The target is the Cyn operon transcriptional activator from Eubacteriales.

Target sequence: MFRGMEYVYAVYQEKSISRAAERLCISQPSLSANIKRIEGKVGYPLFDRSTKPLSLTECGEKYIQSIEKIMAVENEFADYVNDWGDLKTGSLVLGGSSLFASWVLPGLIGRFSARYPKVHVELVEESTAELARLLQQGRIDMMLDNCKLDPKLFDHAVYREETLFLAVPYKFPAIQEASPYIVSREMIVTGGWKDESVKPVPLELFAREPFVMLKPENDTRKRAVEILQTAGITPDISLELDQQLTSYHVVCSGLGVAFVSDTLIREVPARPDVVYFKLPEARRSRRLRFYWKAGRYRTRAMEEFLKHTTTPAPQT

Starting minibinder, 67 residues: MTLEELRRFEERRERFFEAELELFERMAEKLKEARKNSKNPEEFREEQRKIYKEFQKEEKEIRREGF

Computed backbone of the complex, before any changes:
Amino acid sequence: MFRGMEYVYAVYQEKSISRAAERLCISQPSLSANIKRIEGKVGYPLFDRSTKPLSLTECGEKYIQSIEKIMAVENEFADYVNDWGDLKTGSLVLGGSSLFASWVLPGLIGRFSARYPKVHVELVEESTAELARLLQQGRIDMMLDNCKLDPKLFDHAVYREETLFLAVPYKFPAIQEASPYIVSREMIVTGGWKDESVKPVPLELFAREPFVMLKPENDTRKRAVEILQTAGITPDISLELDQQLTSYHVVCSGLGVAFVSDTLIREVPARPDVVYFKLPEARRSRRLRFYWKAGRYRTRAMEEFLKHTTTPAPQT
Amino acid sequence: MTLEELRRFEERRERFFEAELELFERMAEKLKEARKNSKNPEEFREEQRKIYKEFQKEEKEIRREGF
Repeated sequence: MFRGMEYVYAVYQEKSISRAAERLCISQPSLSANIKRIEGKVGYPLFDRSTKPLSLTECGEKYIQSIEKIMAVENEFADYVNDWGDLKTGSLVLGGSSLFASWVLPGLIGRFSARYPKVHVELVEESTAELARLLQQGRIDMMLDNCKLDPKLFDHAVYREETLFLAVPYKFPAIQEASPYIVSREMIVTGGWKDESVKPVPLELFAREPFVMLKPENDTRKRAVEILQTAGITPDISLELDQQLTSYHVVCSGLGVAFVSDTLIREVPARPDVVYFKLPEARRSRRLRFYWKAGRYRTRAMEEFLKHTTTPAPQT
Repeated sequence: MTLEELRRFEERRERFFEAELELFERMAEKLKEARKNSKNPEEFREEQRKIYKEFQKEEKEIRREGF
């Protein structure tokens, strides 16, 4: 019942039989007949022809999900066969949100491409949720993220440990009292901030300042709220943002206090208008990971990229 | 990605960073004015949401165009 599934998938993608026929370079009557033949073998309609644009039935939705699984298996085997050749050619598609796609991944790609110049590398910038969807569809090979993804759906390798700091405009009045706790960018980049003589800032010094936060589902947001709650602070959240890099720009403009990662502080241009503070130990650290679809075949390109960027996964 | 493609990407990234910084400096000025003109905290927060949504749309436009 999946012979000719490419016809159903094309109609699904175009939401139009005539457009799908045009893309497939066949007549509309031929495509329609193939769709009807498949629906006859399934025993139920896959499309609701009464709607405009054309939509899937409930059975059609399940059929599309099954097609996507079959296509992923086919692509995985094709990748495996391609790796049997003596060729170091191929492709590698990497994804990341704004900070990672703009400031972290390009440097890693440059070093990889210098070593493997015949491998075509693509970079995709999207939200975490969209990237996770693209991984499941096989549209990207790996993504870099600090969000914890479902281990039943995704395998991972740790790229780096990541630590949050408080970022504050240097013009804020609270800086005067907080100044003994300032941690320089150099201390953050070198790891000098970890010394016990460097004390976490008393967060109550900022309790009345406006906070700039990411949306509630974001890992940084969850950690920030927990850190503040432990300190007895209910933050005044003045702005909710989508991207960590955007929150950094807002802090640089003097609009509020934000939680930012050492990854951001290391990678973006240094700013004289922002100062940083060490946070209490609880909840400030997380792992920045490369993710890929669980159980998928790892291509030679993926393995070589991971070899030079990550610590090997634990053996079990 | 070739070395030349990476260099072009890094140049675009630097222009984008500068464009975003300028955008949020303009937003900061608008928020300062809105704070002065608002009668109470609730009115200011509503104006703040409007201003941020306007600039968020502009930020997404800059990012999509790439410089």

All structures and binding effects here come from prediction, and none has been measured.

Bearing the E20Q+E59T swaps, the binder is predicted to bind less strongly than the starting design, the first template. On binder helix 1, Q20 keeps the hydrogen bond and packing that E20 has with target H249. On helix 2, E59 hydrogen-bonds to target T246, while the shorter T59 makes no lasting contact. Nearby contacts with target D236, L239 and L241 also go, so lost reach at position 59 is the likelier cause. The template stays.

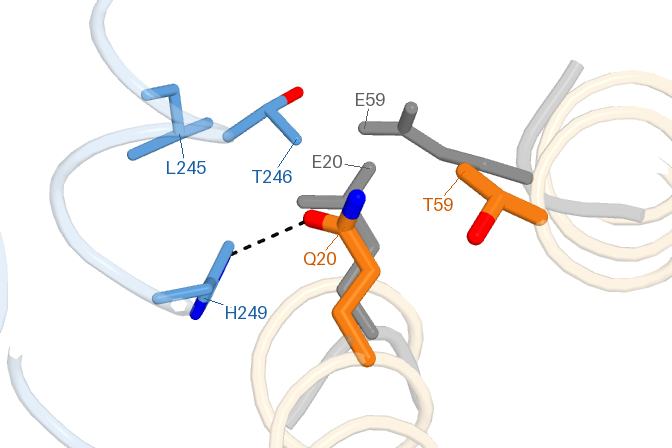
E20Q+E59T, with old side chains in gray, new ones in orange, and target L245, T246 and H249 in blue. Throughout, dashed lines are the polar contacts of just the one model drawn; the discussion ignores those that don't recur across predictions.

On this prediction, R13Q+F17L would make binding weaker. In the template's first helix, R13 hydrogen-bonds to the backbone of target S102 and lies against W103, while F17 sits among target W103, H249 and P269. The variant cannot be placed reliably, so its contacts are unknown. Leucine may fill that ring-rich patch less well than phenylalanine, but the swaps are not separated. Neither is kept.

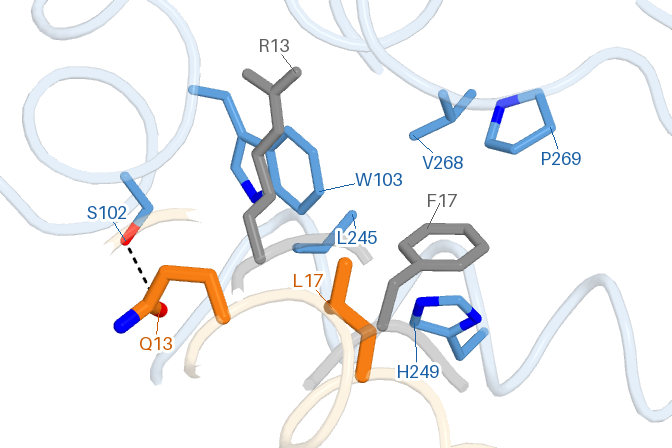
R13Q+F17L, shown with target S102, W103, H249 and P269.

For the E20Y+L21F variant, the computed strength of binding shrinks sharply. Binder E20 hydrogen-bonds to target H249, and its neighbour L21 rests against target R271. Adjacent aromatic rings could crowd this stretch of helix 1, though there is no dependable model of the new complex to check that against. The template is unchanged.

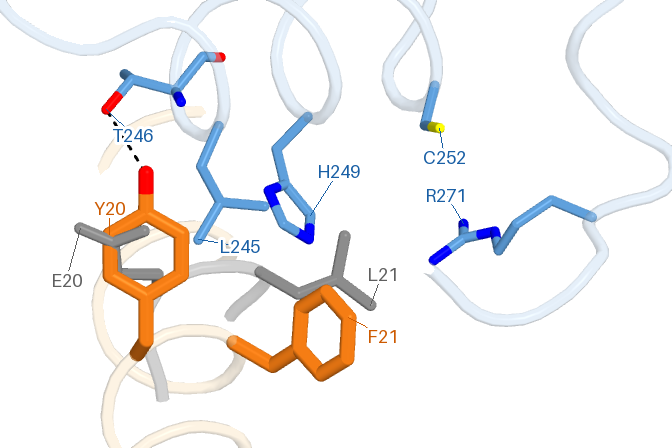
E20Y+L21F near target T246, H249, C252 and R271.

The L21Q+F24S variant should, by prediction, bind the target more tightly than the template. Q21 lies against target R271 as L21 does. Where F24 spans target T246, H249 and V250, the small S24 touches only H249. Other binder residues fill in, with M27 reaching target V250 and L255, and F55 reaching T246. Removing the ring may let the helices settle differently, even though binder E20 loses its hydrogen bond to H249, R45 its salt bridge to target D236, and Q48 its packing with target L239. Both swaps enter the template.

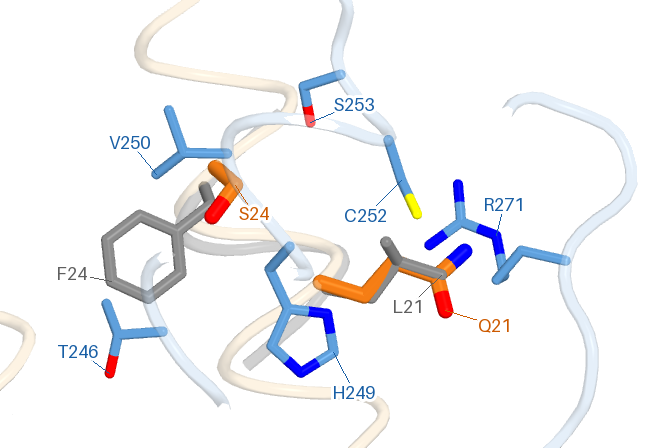
L21Q+F24S beside target T246, H249, V250 and R271.

Flag on F17M+E20R+F55Y: possible large affinity loss in the model. The binder docks in a different orientation. F17 covers target W103, L245, H249, V268 and P269, whereas M17 meets only S102 and W103. R20 leaves target H249 for hydrogen bonds to S98 and S102 and a salt bridge with E125. On helix 2, Y55 hydrogen-bonds to target T246 but lacks the packing of F55 against L241 and V250. The new polar links apparently fail to repay the lost hydrophobic contact, and the variant is dropped.

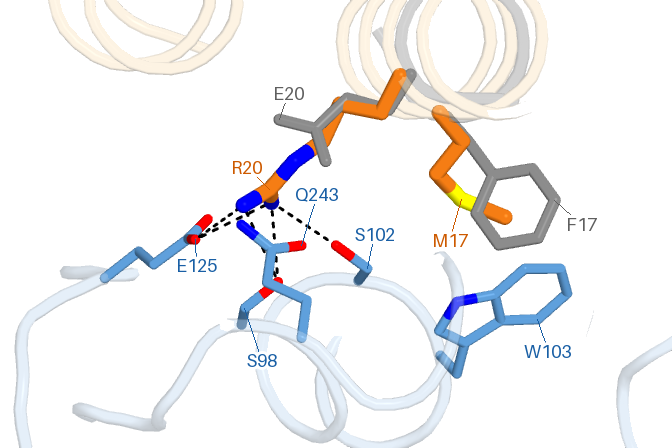
F17M+E20R with target S98, S102, W103 and E125, the old binder overlaid on the new pose.

If I had to sum up the prediction for F17A+Q21R+F55G in a word, it'd be worse, and by a wide margin. No trustworthy placement emerges. Alanine removes the ring that meets the target's W103 patch, and glycine removes the one against target L241, T246 and V250, perhaps also loosening helix 2. R21 would bring a positive charge toward target R271. Any of these could contribute, and none is retained.

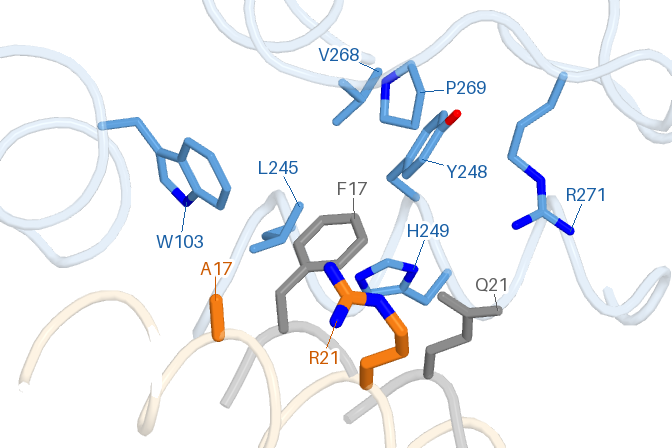
F17A+Q21R, shown with target W103, H249, P269 and R271.

Bearing E25N+K30E, the binder is expected to bind more strongly. E25 hydrogen-bonds to target S253 through its backbone alone, and N25 adds a bond from its side-chain amide. One turn away, binder Q21 gains packing and hydrogen bonds with target H249, while M27 slips off target V250. Position 30 has no stable target contact as either residue. The richer polar network suggests N25 matters more, without isolating it. Both swaps are carried forward.

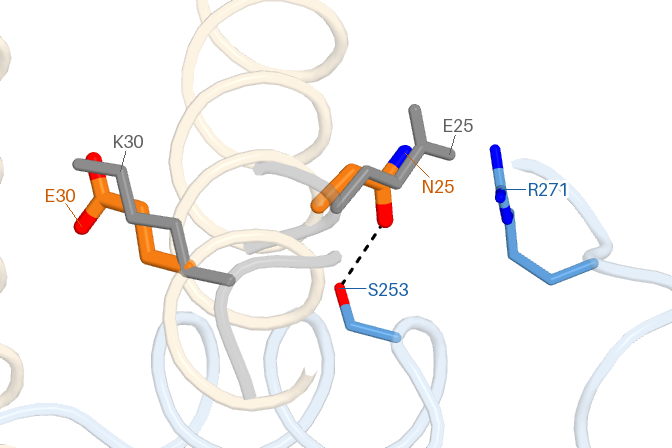
E25N+K30E, with target S253 and R271.

On this prediction, R13N+S24M+L31I would make binding about the same. N13 preserves the bond to the backbone of target S102 and lies against S102 and W103, and I31 takes over the contact with target L255. M24 still touches target H249 but gives up the serine's hydrogen bonds to H249 and S253, and binder Q21 and N25 also lose bonds to S253. Gains elsewhere may compensate: binder E14 meets target W103, R45 pairs with D236, and Q48 reaches L239. The template stays.

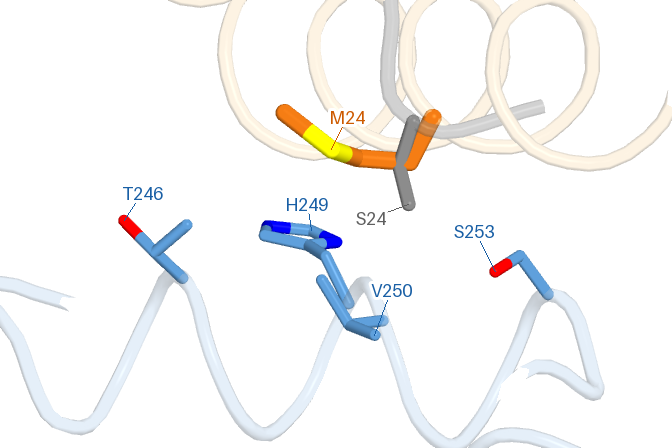
S24M among target T246, H249, V250 and S253.

For the N25R+F67K variant, the modelled strength of binding shrinks. R25 retains the backbone bond to target S253 but loses the side-chain one, and its positive charge sits near target R271. Binder Q21 also lets go of target H249. At the binder's C terminus, F67 lies against target E125, whereas K67 only grazes E125 and E126 despite their opposite charge. Repulsion and lost packing are both plausible costs, and neither swap is kept.

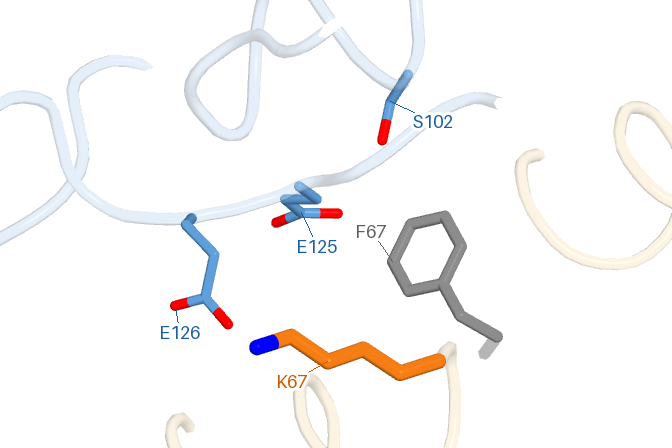
F67K near target S102, E125 and E126.

The R13L+Q21N+A28I variant should bind far less tightly than the template, according to the prediction. Its position on the target is uncertain, leaving only the old contacts as clues. Q21 hydrogen-bonds to target H249 and S253, which the shorter asparagine may struggle to reach. A28 fits against target L255, where a branched side chain might crowd, and L13 cannot make the arginine's bond to target S102. The variant is set aside.

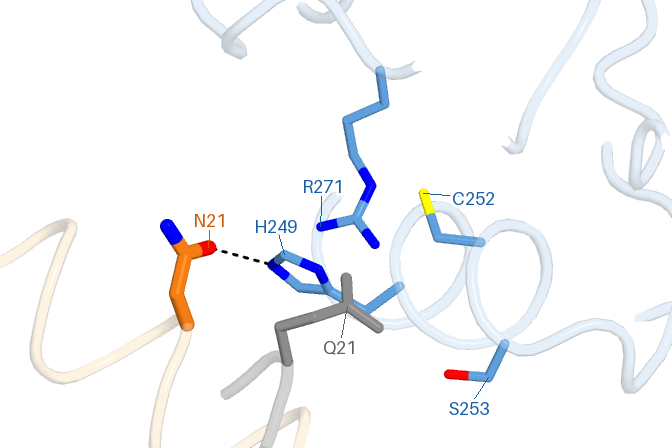
Q21N, shown with target H249, C252, S253 and R271.

Flag on E10M+R13I+R15I: possible affinity gain in the model. E10 only brushes target P106, while M10 packs against it. I13 trades the arginine's hydrogen bond for packing with both target S102 and W103. Binder E14 also reaches W103, although F9 leaves S102. Position 15 has no persistent target contact before or after. Nonpolar side chains seem to suit this proline and tryptophan surface, though the credit cannot be divided. All three swaps join the template.

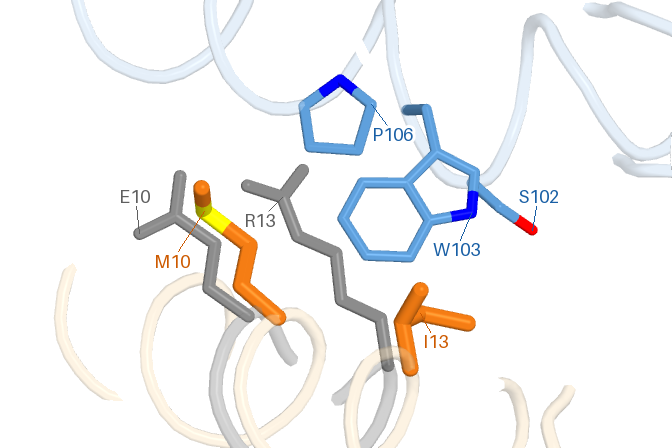
E10M+R13I beside target S102, W103 and P106.

Summed up in a word, the prediction for E20V+S24M+K32W is worse, and greatly so. V20 touches target H249 as E20 does, and neither K32 nor W32 holds a target contact. M24 lies against target H249 and V250 but loses the serine's hydrogen bonds. Binder F55 comes off V250, while R63 gains a bond to target S98. The lost serine bonds may matter, but S24M is tolerated alongside R13N+L31I, so any cost would depend on its surroundings. The template holds.

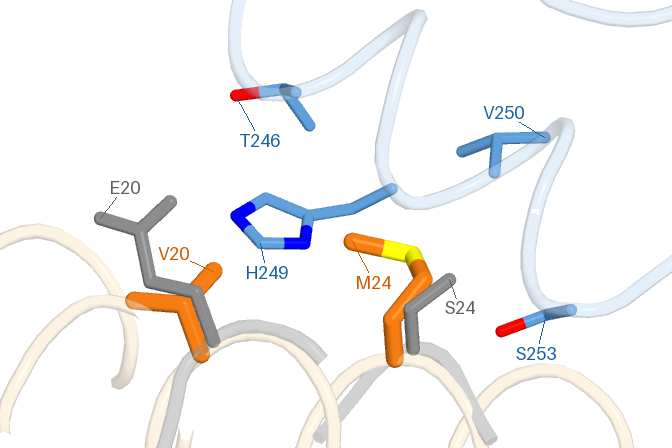
E20V+S24M with target T246, H249, V250 and S253.

Bearing K32W+G66L, the binder is predicted to bind less strongly. Neither position makes steady contact with the target before or after, so direct contacts do not explain the result. Elsewhere, binder S24 loses hydrogen bonds to target H249 and S253, and F55 leaves target V250, while Q48 and Y52 gain contacts along target S238, L239 and L241. This suggests an indirect shift in how the helices sit. The swaps are dropped.

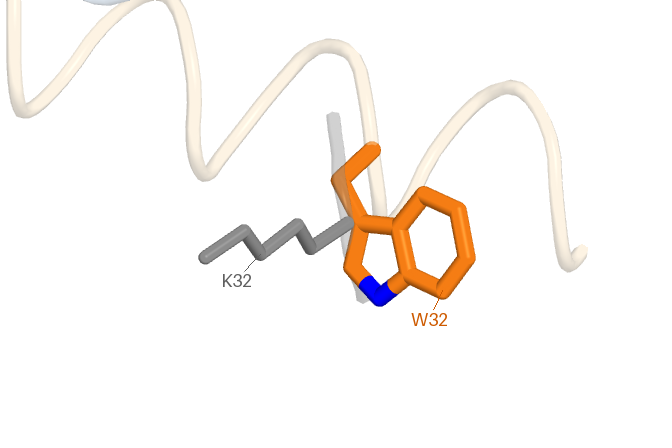
K32W, with no target residue close enough to be drawn.

On this prediction, E20V+L31I would leave binding about where it is. V20 maintains the packing against target H249, I31 maintains that against target L255, and binder M27 regains target V250. Position 20 therefore appears not to need its charge in this template, and position 31 again accepts a similar aliphatic side chain. With no clear gain, the template stays.

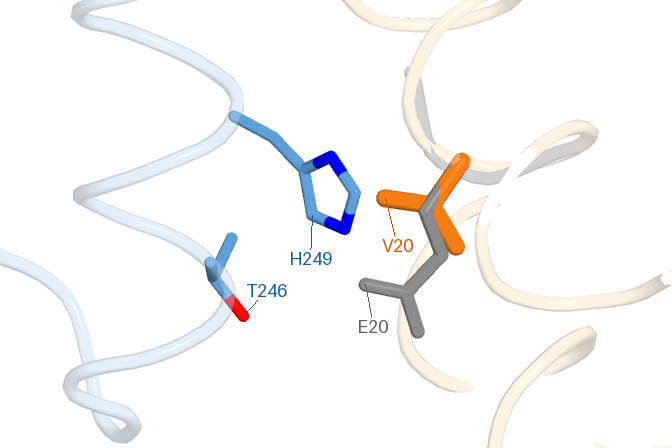
E20V beside target T246 and H249.

For the E20L+M27W variant, the predicted strength of binding shrinks. L20 still rests against target H249. M27 only skims target L239, V250 and L255, whereas W27 packs against all of them. The contacts do not account for the loss. Strain from fitting the bulky indole is one possibility, but L20 cannot be ruled out. Neither swap is retained.

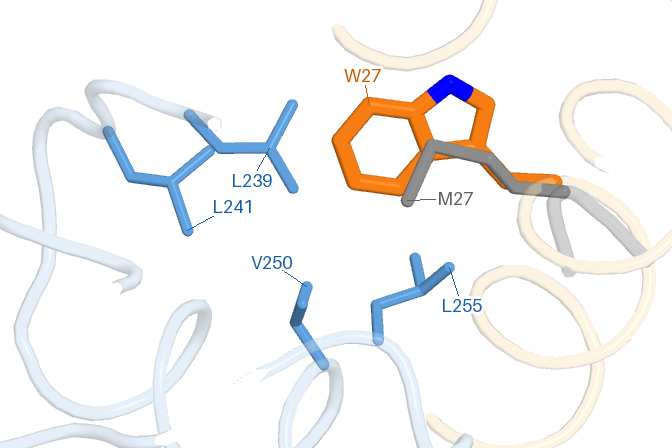
M27W among target L239, L241, V250 and L255.

The S24M+K32W variant should, as computed, bind far less tightly than the template. It has no reliable docked arrangement. Methionine lacks the hydroxyl that links S24 to target H249 and S253, while K32 has no steady target contact to lose. Every variant with W32 is predicted weaker, and those that also carry M24 much weaker, which suggests that both contribute, although neither is tested alone. The template stays.

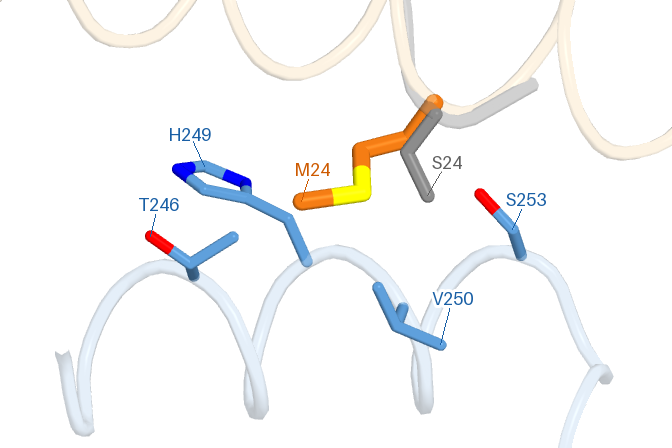
S24M with target T246, H249, V250 and S253, the variant overlaid on the template's pose.

The best design overall carries E10M+R13I+R15I+L21Q+F24S+E25N+K30E. It is predicted to bind far better than the starting design, and its interface is modelled with confidence.

Final sequence: MTLEELRRFMERIEIFFEAEQELSNRMAEELKEARKNSKNPEEFREEQRKIYKEFQKEEKEIRREGF

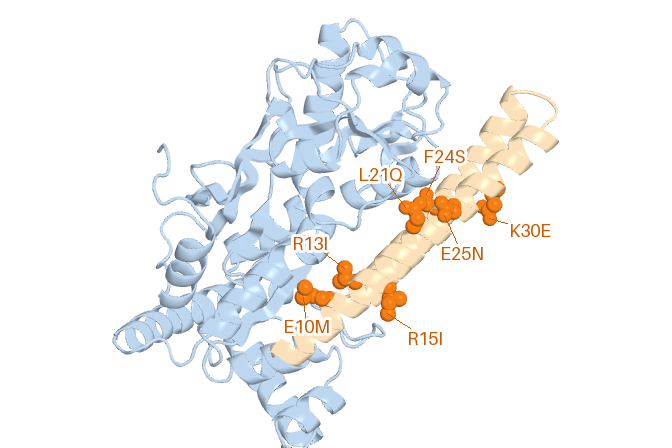
The final complex, with the target in pale blue, the binder in pale orange, and side chains that differ from the start as orange spheres.

The predictions favor a first helix that is largely hydrophobic at the start of its binding face and polar in the middle. Binder L6, F9 and M10 cover target P106, and I13 meets target S102 and W103. F17 spreads across target W103, L245, Y248, H249, V268 and P269, and every variant replacing it fares worse, always in company with other swaps. Around target H249 and S253, the preference is for neutral hydrogen-bonding side chains: glutamine at binder position 21, a small serine at 24 and asparagine at 25. Binder A28 and L31 then meet target L255, with isoleucine tolerated at 31, as valine is at 20.

On helix 2, the favored design keeps F55 against target T246 and V250, and a glutamate at 59 long enough to hydrogen-bond to T246. The terminal F67 lies against target A101, L123 and E125. With the caution that all swaps come in groups, the predictions argue against removing the phenylalanines at 17, 55 and 67, placing arginine at 21 or 25 near target R271, putting aromatic rings at both 20 and 21, and adding tryptophan at 27 or 32.